# Fitting antibody loops to bile acid 7-dehydroxylase

The site considered here on bile acid 7-dehydroxylase 1/3, from Eubacteriales, mixes oily side chains with charged ones across helices and loops. An antibody Fv must cover the first kind without stranding the second away from water or a partner.

Target sequence, possibly a single domain: MTKSLARELGRSGIRVNAVAPGVTRTDMVAALPAEIVERISAPIPLGRIGEPEEVANVFLFLASDLSSYVTGTVISVDGAAQT

Starting Fv: VH: QVQLQESGPGLVKPSETLSLTCTVSGGSVSNLYYFWGWIRQPPGKGLEWIGSIYSNLYTFYNPSLKSRVTISVDTSKNQFSLKMNSMTAADTAVYYCARERASPRRGSGRRRGYYFDYWGQGTLVTVSS VL: QSALTQPPSVSGAPGQRVAISCTGSSANIGAGYYVHWYQQLPRTAPKLLIYGDDQRPSGVPDRFSGSQSGTSASLVITGLQPEDEADYFCQSWDSSLGAEVFGTGTKVTVL

Co-folded model of the target and the binder:
């Protein structure tokens, strides 16, 4: 879907990207027992769950001119947990 | 009260893929307090953990089986599933789905572990030509 | 060479006490992993009996008790009743295998 929309809207000068967060310290996750957080954090190569601001920074980058030639991509913000 | 029910074929030919589904009622497979597991038991023998899934996010597999096992979640149907490739006669067993949870921390919080509090009734899968 | 070894069978008369050992190692029980216990009645699914070494879930009679010391654990049934005739399995995590592991199982016979 992201790539298709980026192709359709690129002619209009509109960029289309997506962010795929991993486990992030939301209010719900922050309330979980430590035992659960430990188990789900163990396979994350960066060794921890992400913070909301770490995901927000990627959104900010994608919304800014720093990413003016970036369109049609999905950025994983998951500490390399996927794969 | 949570209930789990296995469904799938009872007979699988050698080298084929087993596909089982566990339907959860009275709770959600997306609940972040629980893991969802598959365990098997060859007739007259002990129990073997196959793997567990946390929501639709993370899977944990028995390393002895990891190369041929996939566990997944379908949140729209409130189900989680097991696929096991390259079945052999040694894979003949009763297959159980179960809800898994963390043991509460006690005192200093040094001891840890996970247990299966609700189990499905089990489904026999026979691998035969 | 199971990671958790149990006696194959134990027996007792009604009203008596039986104990089931679960012998592990420094990779599982001895590494600080809890022991959990399951009862499996004939032709049924396992049922949680004890979790966290010694905690009884709601509905499990207090004649069932668990304990842990060192690399081993024990399930004790006092006041043995005919309906206690079943297979019993311990369970823990094994850090060397990277897996949840179940004990070899113990058949309890009520005489």
């Amino acid at each position: 879907m992201t790539k298709s929309l980026a192709r359709e809207l690129g002619r209009s000068g509109i960029r289309v990207n997506a962010v795929a967060p991993g486990v992030t310290r939301t209010d719900m996750v922050a309330a979980l027992p430590a035992e659960i957080v430990e188990r789900i954090s163990a396979p994350i190569p960066l060794g921890r769950i992400g913070e909301p601001e770490e995901v927000a920074n990627v959104f900010l980058f994608l919304a800014s001119d720093l990413s003016s030639y970036v369109t049609g991509t999905v950025i994983s913000v998951d500490g390399a947990a996927q794969t | 009260q949570v209930q789990l029910q296995e469904s799938g074929p009872g007979l699988v030919k050698p080298s084929e893929t087993l596909s089982l589904t566990c339907t959860v009622s009275g709770g959600s497979v997306s609940n972040l307090y629980y893991f969802w597991g598959w365990i098997r038991q060859p007739p007259g023998k002990g129990l073997e953990w196959i793997g567990s899934i946390y929501s639709n996010l993370y899977t944990f597999y028995n390393p002895s089986l990891k190369s041929r096992v996939t566990i997944s979640v379908d949140t729209s149907k409130n189900q989680f599933s097991l696929k096991m490739n390259s079945m052999t006669a040694a894979d003949t067993a009763v297959y159980y789905c179960a809800r898994e949870r963390a043991s509460p921390r006690r005192g200093s919080g040094r001891r840890r572990g996970y247990y299966f509090d609700y189990w499905g009734q089990g489904t026999l899968v026979t691998v035969s030509s | 060479q199971s990671a958790l070894t149990q006696p194959p069978s134990v027996s007792g008369a009604p009203g008596q006490r039986v104990a089931i050992s679960c012998t592990g190692s420094s990779a599982n029980i001895g590494a600080g992993y809890y022991v959990h216990w399951y009862q499996q009645l004939p032709r049924t699914a396992p049922k949680l009996l004890i979790y966290g070494d010694d905690q009884r879930p709601s509905g499990v009679p207090d004649r069932f008790s668990g304990s842990q010391s060192g690399t081993s654990a024990s399930l004790v049934i006092t006041g043995l009743q005919p309906e206690d005739e079943a297979d019993y399995f311990c369970q823990s995590w094994d850090s060397s295998l990277g897996a949840e592991v179940f004990g070899t199982g113990t058949k309890v016979t009520v005489l």

Residues are numbered sequentially along each chain. All structures, and all verdicts on binding, came from computation rather than experiment. Each step mutated the parent sequence, meaning the best design so far, and was compared with it.

## Step 1: heavy Y58L and R105Y

Leucine replaced a CDR-H2 tyrosine, and tyrosine replaced a CDR-H3 arginine. The starting Fv had no reliable pose, so neither old residue had known contacts. The variant was predicted to bind more weakly and was dropped. It also lacked a dependable pose, leaving the cause unclear.

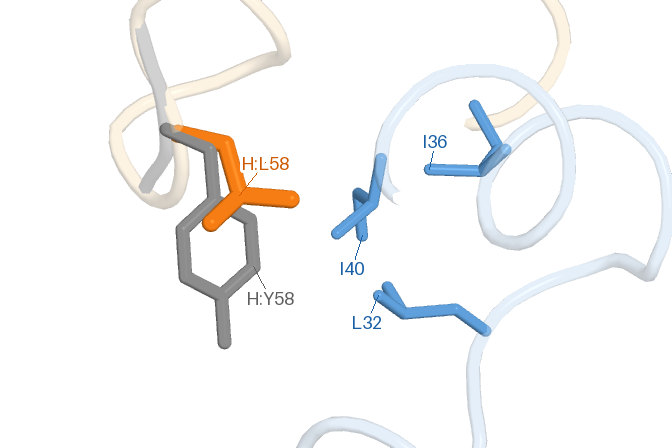
Heavy Y58L is overlaid near target L32, I36 and I40, with the old side chain gray, the new one orange and target residues blue. In every panel, a dashed line is a polar contact in that particular model; the description keeps to bonds found in a majority of the models.

## Step 2: heavy F60Y

This mutation added a hydroxyl to a CDR-H2 ring whose partners were unknown. Predicted binding weakened. A hydroxyl is costly to bury, but with the placement still uncertain, that explanation was only a guess.

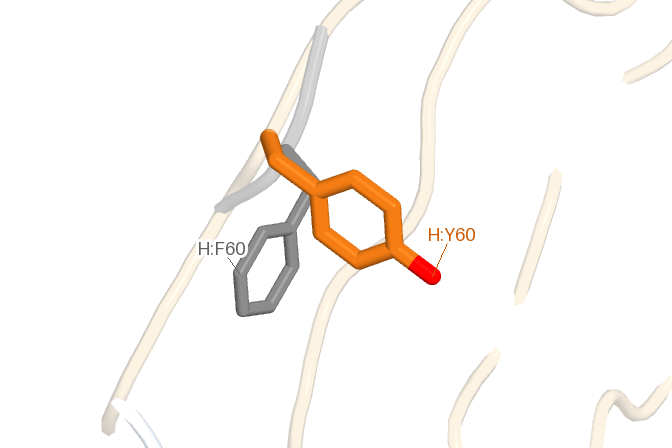
Heavy F60Y is overlaid, with no target residue near enough to draw.

## Step 3: heavy Y58R, S103G and R105N, light E100Q

CDR-H2 gained a positive charge, CDR-H3 lost one and gained a flexible glycine, and CDR-L3 lost an acid. None of the old residues had an assignable contact. The combination was predicted to bind more weakly, and no trustworthy pose emerged to show why.

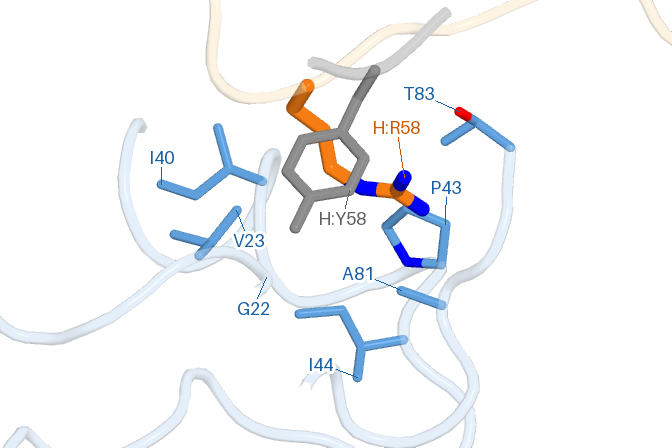
Heavy Y58R appears among target residues including V23, I40 and P43.

## Step 4: heavy Y33H

A CDR-H1 tyrosine with no established partner became the smaller, more polar histidine. Predicted binding was about the same, so the parent sequence stayed. The histidine made no consistent contact with the target.

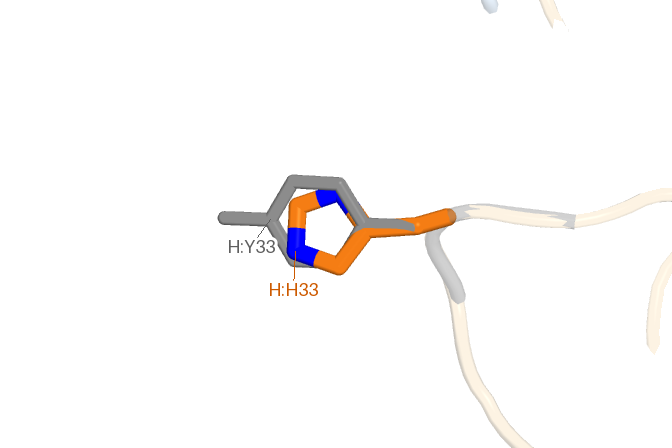
Heavy Y33H is overlaid, with no target residue in drawing range.

## Step 5: heavy F35I and F60L

Two phenylalanines of unknown role, in CDR-H1 and CDR-H2, became smaller aliphatic residues. Weaker binding was predicted. Lost ring surface may have mattered, but no reliable contacts supported that idea.

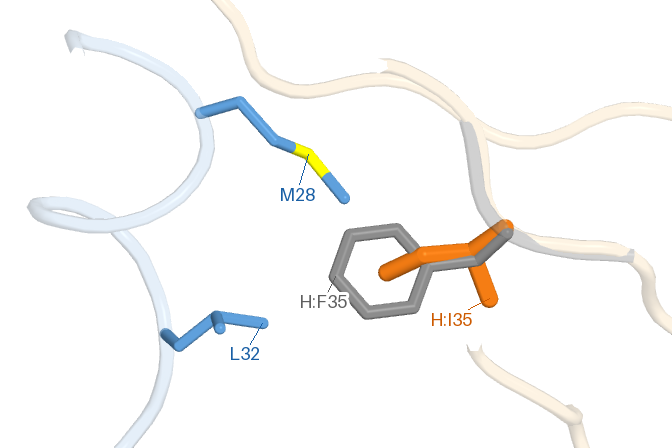
Heavy F35I is overlaid beside target M28 and L32.

## Step 6: heavy Y33M, F60Q, P104N and R105Y

Rings left CDR-H1 and CDR-H2, while CDR-H3 gave up a rigid proline and an arginine, all without known partners. This variant was expected to bind more weakly. Its pose remained unresolved, as did the cause.

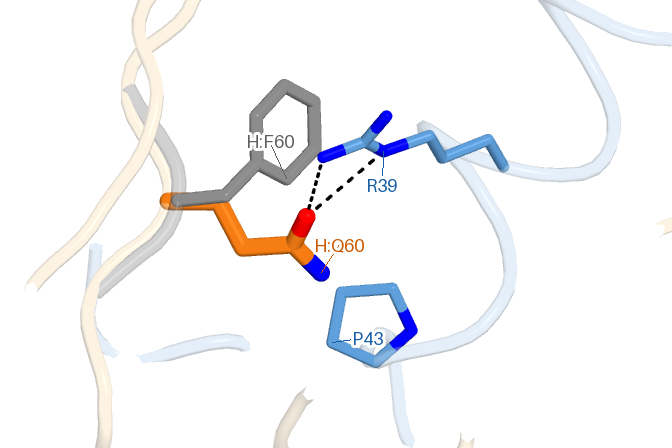
Heavy F60Q is overlaid near target R39 and P43.

## Step 7: heavy Y58T, F60S and E100N, light E100Y

Small polar residues replaced two CDR-H2 aromatics, and each chain's third CDR lost a glutamate. What the originals touched was undetermined. Predicted affinity fell, with no credible pose to separate the loss of bulk from the loss of charge.

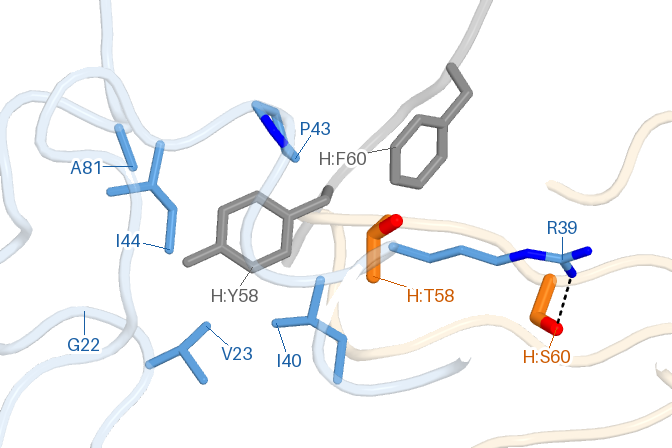
Heavy Y58T and F60S are shown with target residues including V23, R39, I40 and P43.

## Step 8: heavy Y33R, S52T, Y54R and Y114E

Three tyrosines, one per heavy CDR, became charged, and a CDR-H2 serine gained a methyl group. None had defined contacts. The result was predicted to bind more weakly, and its uncertain placement offered no explanation.

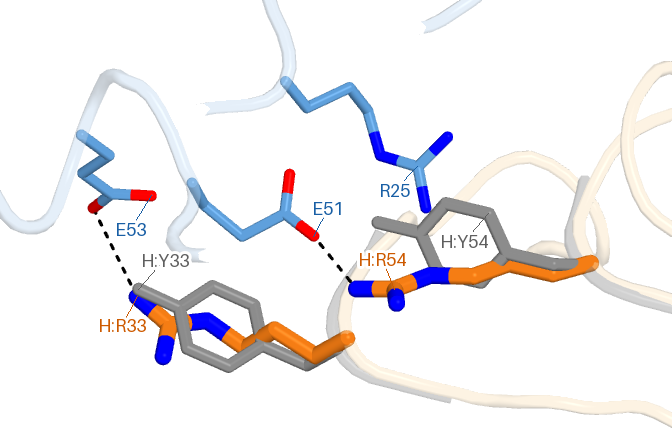
Heavy Y33R and Y54R are overlaid near target R25, E51 and E53.

## Step 9: heavy F60L and A102G

Side chains shrank in CDR-H2 and CDR-H3, at positions with no identified partners. The pair was predicted to bind more weakly, again without a usable pose. The starting Fv remained the parent sequence.

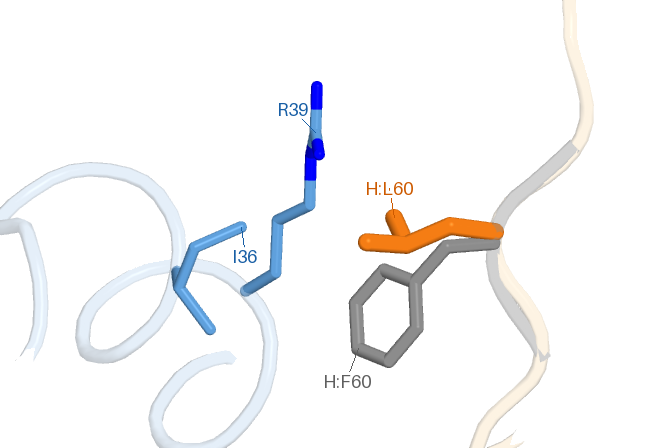
Heavy F60L is overlaid beside target I36 and R39.

## Step 10: heavy Y114F

A CDR-H3 tyrosine, its contacts unknown, lost only its hydroxyl. The variant was predicted to bind more tightly and became the parent sequence.

A pose could now be read, with heavy F114 resting against target E35, I36 and R39. Glutamate and arginine have hydrocarbon stems beneath their charged tips, and these can join an isoleucine in supporting a ring. Phenylalanine may have fitted there because it had no hydroxyl to strip of water.

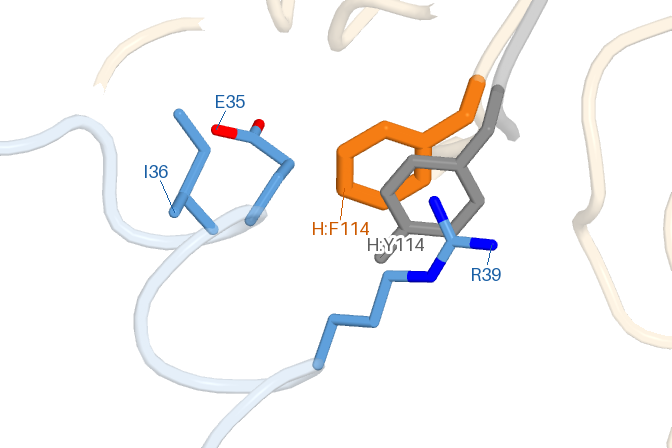
Heavy Y114F is shown with target E35, I36 and R39.

## Step 11: heavy E100D, S103P and P104V, light A99Y

In CDR-H3, heavy E100 formed a salt bridge with target R39, while heavy S103 and P104 grazed target E35. Light A99 had no lasting contact. The variant was predicted to bind far more weakly and was discarded.

The pose became unreliable. Aspartate keeps the charge but is one carbon shorter, so it may have fallen short of the arginine. Moving the proline could equally have reshaped the loop.

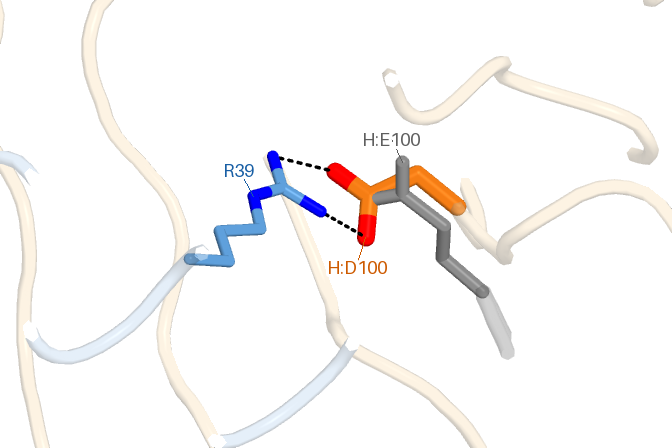
Heavy E100D is shown with target R39.

## Step 12: heavy Y33F

This CDR-H1 tyrosine lay against target L32 and P33. Removing its hydroxyl left predicted binding essentially unchanged, and tyrosine was retained. Phenylalanine touched the same two residues, suggesting that the hydroxyl contributed little.

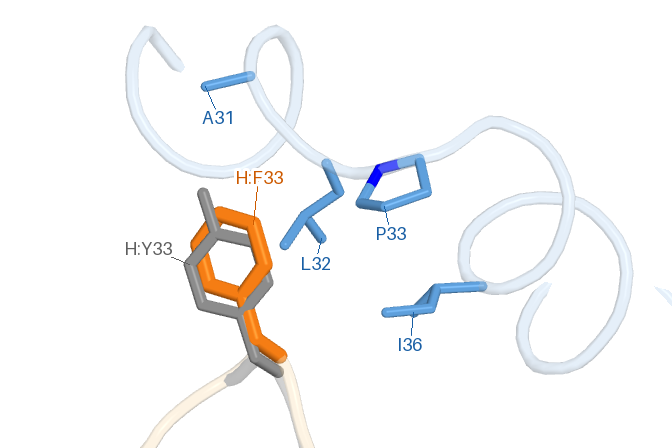
Heavy Y33F appears beside target A31, L32, P33 and I36.

## Step 13: heavy Y33D, F60Y, E100F and R105Q

All four old residues engaged the target. Heavy Y33 covered target L32 and P33, and heavy F60 met target R39, I40 and P43. Heavy E100 and R105 formed salt bridges with target R39 and E35, respectively. Much weaker binding was predicted, and the parent sequence stood.

No dependable pose survived. Removing two ion pairs while bringing polar groups to nonpolar contacts probably compounded the damage, though no single mutation could be blamed.

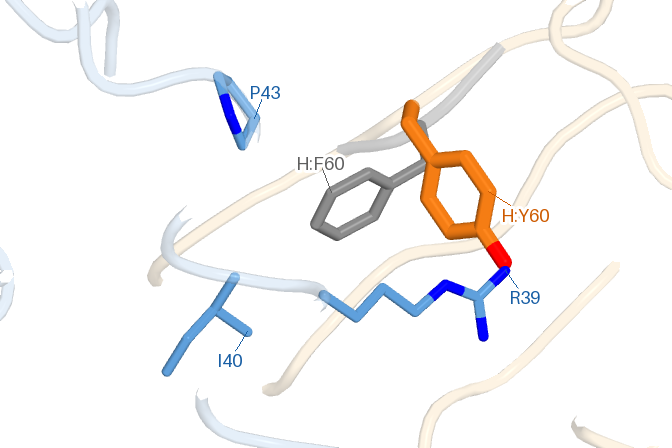
Heavy F60Y is overlaid near target R39, I40 and P43.

## Step 14: heavy Y58F, A102S, S108P and F114W

Heavy Y58 packed against target V23 and I40 and hydrogen-bonded to the V23 backbone. Heavy A102 brushed target E35 and I36, heavy S108 had no regular partner, and heavy F114 sat on target E35, I36 and R39. The variant was predicted to bind more tightly, and all four mutations were carried forward.

The pose shifted. Heavy F58 gave up the hydrogen bond but added target L32 to its packing partners. Heavy S102 settled against target E35, and the larger heavy W114 spanned target E38, R39 and A42. Heavy P108 stayed out of steady contact.

Elsewhere, heavy Y33 exchanged target L32 for E35, and heavy Y54 picked up target L32. Heavy L57 took over target M28 from heavy L32, while heavy F35 lost target I40. Better overall packing may have outweighed the lost hydrogen bond, but the credit belonged to the set.

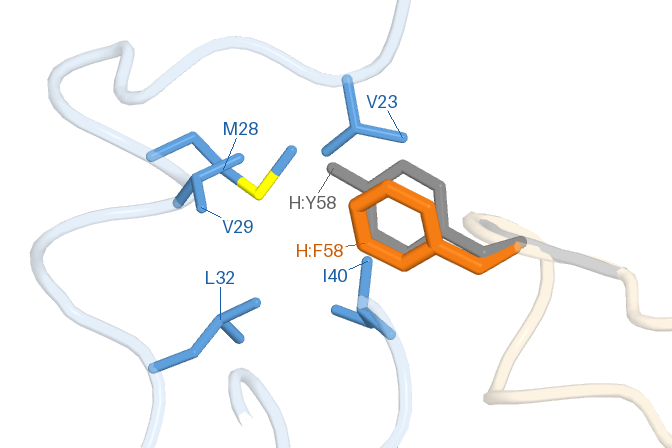
Heavy Y58F is overlaid among target V23, M28, V29, L32 and I40.

## Step 15: heavy F35L and S55L

Heavy F35 in CDR-H1 leaned on target I36 and R39, whereas heavy S55 in CDR-H2 made no persistent contact. With leucine at both positions, predicted binding tightened, giving a new parent sequence.

Heavy L35 touched only target R39, heavy L55 found no steady partner, and heavy F60 gained contact with target P43. The smaller residue at heavy 35 may have let its neighbors settle, but the contacts did not fully explain the gain, and neither mutation was tried alone.

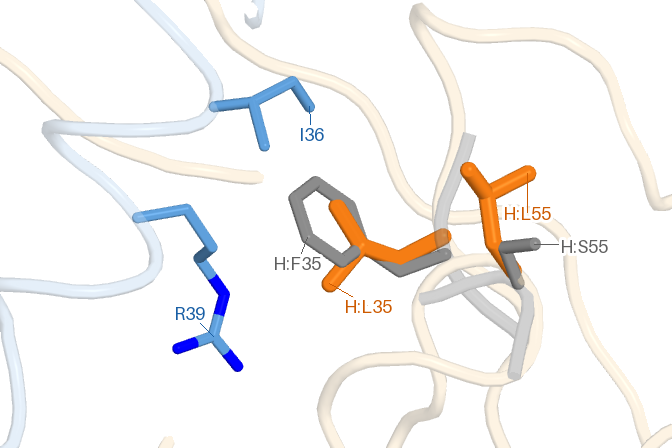
Heavy F35L and S55L are shown with target I36 and R39.

## Step 16: heavy L35R

Arginine replaced the leucine that packed against target R39. The variant was predicted to bind far more weakly, so leucine stayed. The pose was no longer reliable, plausibly because a long, positive side chain crowded and repelled the target's own arginine.

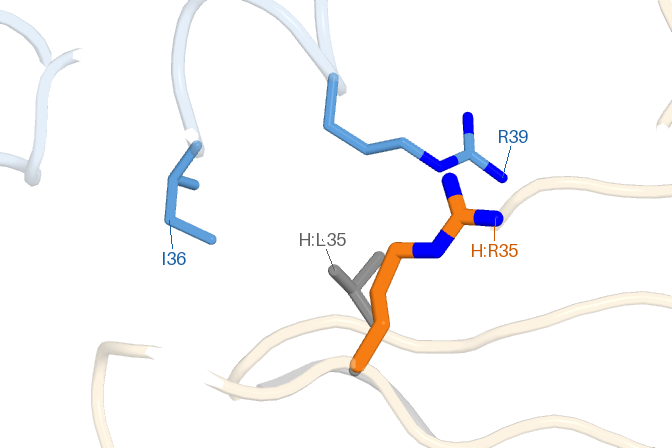
Heavy L35R is overlaid beside target I36 and R39.

## The resulting design

The best design came from step 15 and carried heavy F35L, S55L, Y58F, A102S, S108P and Y114W. It was predicted to bind far more tightly than the starting Fv, with moderate confidence in the modelled interface.

Final Fv: VH: QVQLQESGPGLVKPSETLSLTCTVSGGSVSNLYYLWGWIRQPPGKGLEWIGSIYLNLFTFYNPSLKSRVTISVDTSKNQFSLKMNSMTAADTAVYYCARERSSPRRGPGRRRGWYFDYWGQGTLVTVSS VL: QSALTQPPSVSGAPGQRVAISCTGSSANIGAGYYVHWYQQLPRTAPKLLIYGDDQRPSGVPDRFSGSQSGTSASLVITGLQPEDEADYFCQSWDSSLGAEVFGTGTKVTVL

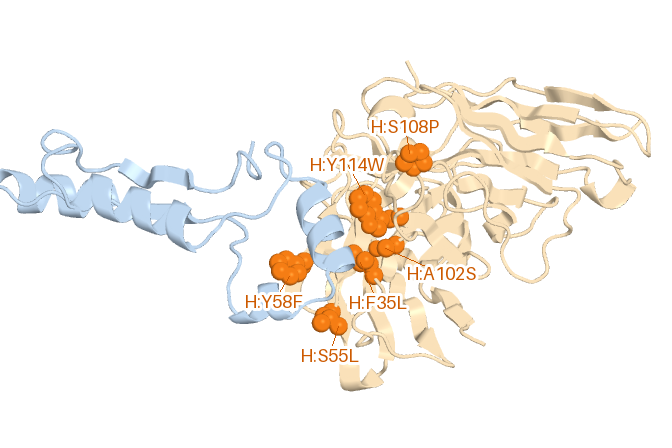
The final complex shows the target in pale blue, the Fv in pale orange and the mutated side chains as orange spheres.

## What this target wants

The predictions favored surrounding target R39 with acids and nonpolar surface. Heavy E100 and light E100 formed salt bridges with it, while heavy L35, F60 and W114 packed against it. Heavy R105 supplied the opposite charge for target E38, which heavy R112 and W114 also touched.

Large hydrophobic side chains suited most of the remaining site. Heavy Y54, L57 and F58 together covered target V23, M28, L32, I36 and I40. Heavy F60 reached target I40 and P43, and light W93 met target A42 and P43. At target E35 sat the small heavy S102 and heavy Y33, a position that had earlier tolerated other rings.

The clearest single-mutation preferences were phenylalanine over tyrosine at heavy 114 and 60, and no arginine at heavy 35. The predictions also discouraged replacing heavy E100 or R105, although those residues were only ever changed alongside others.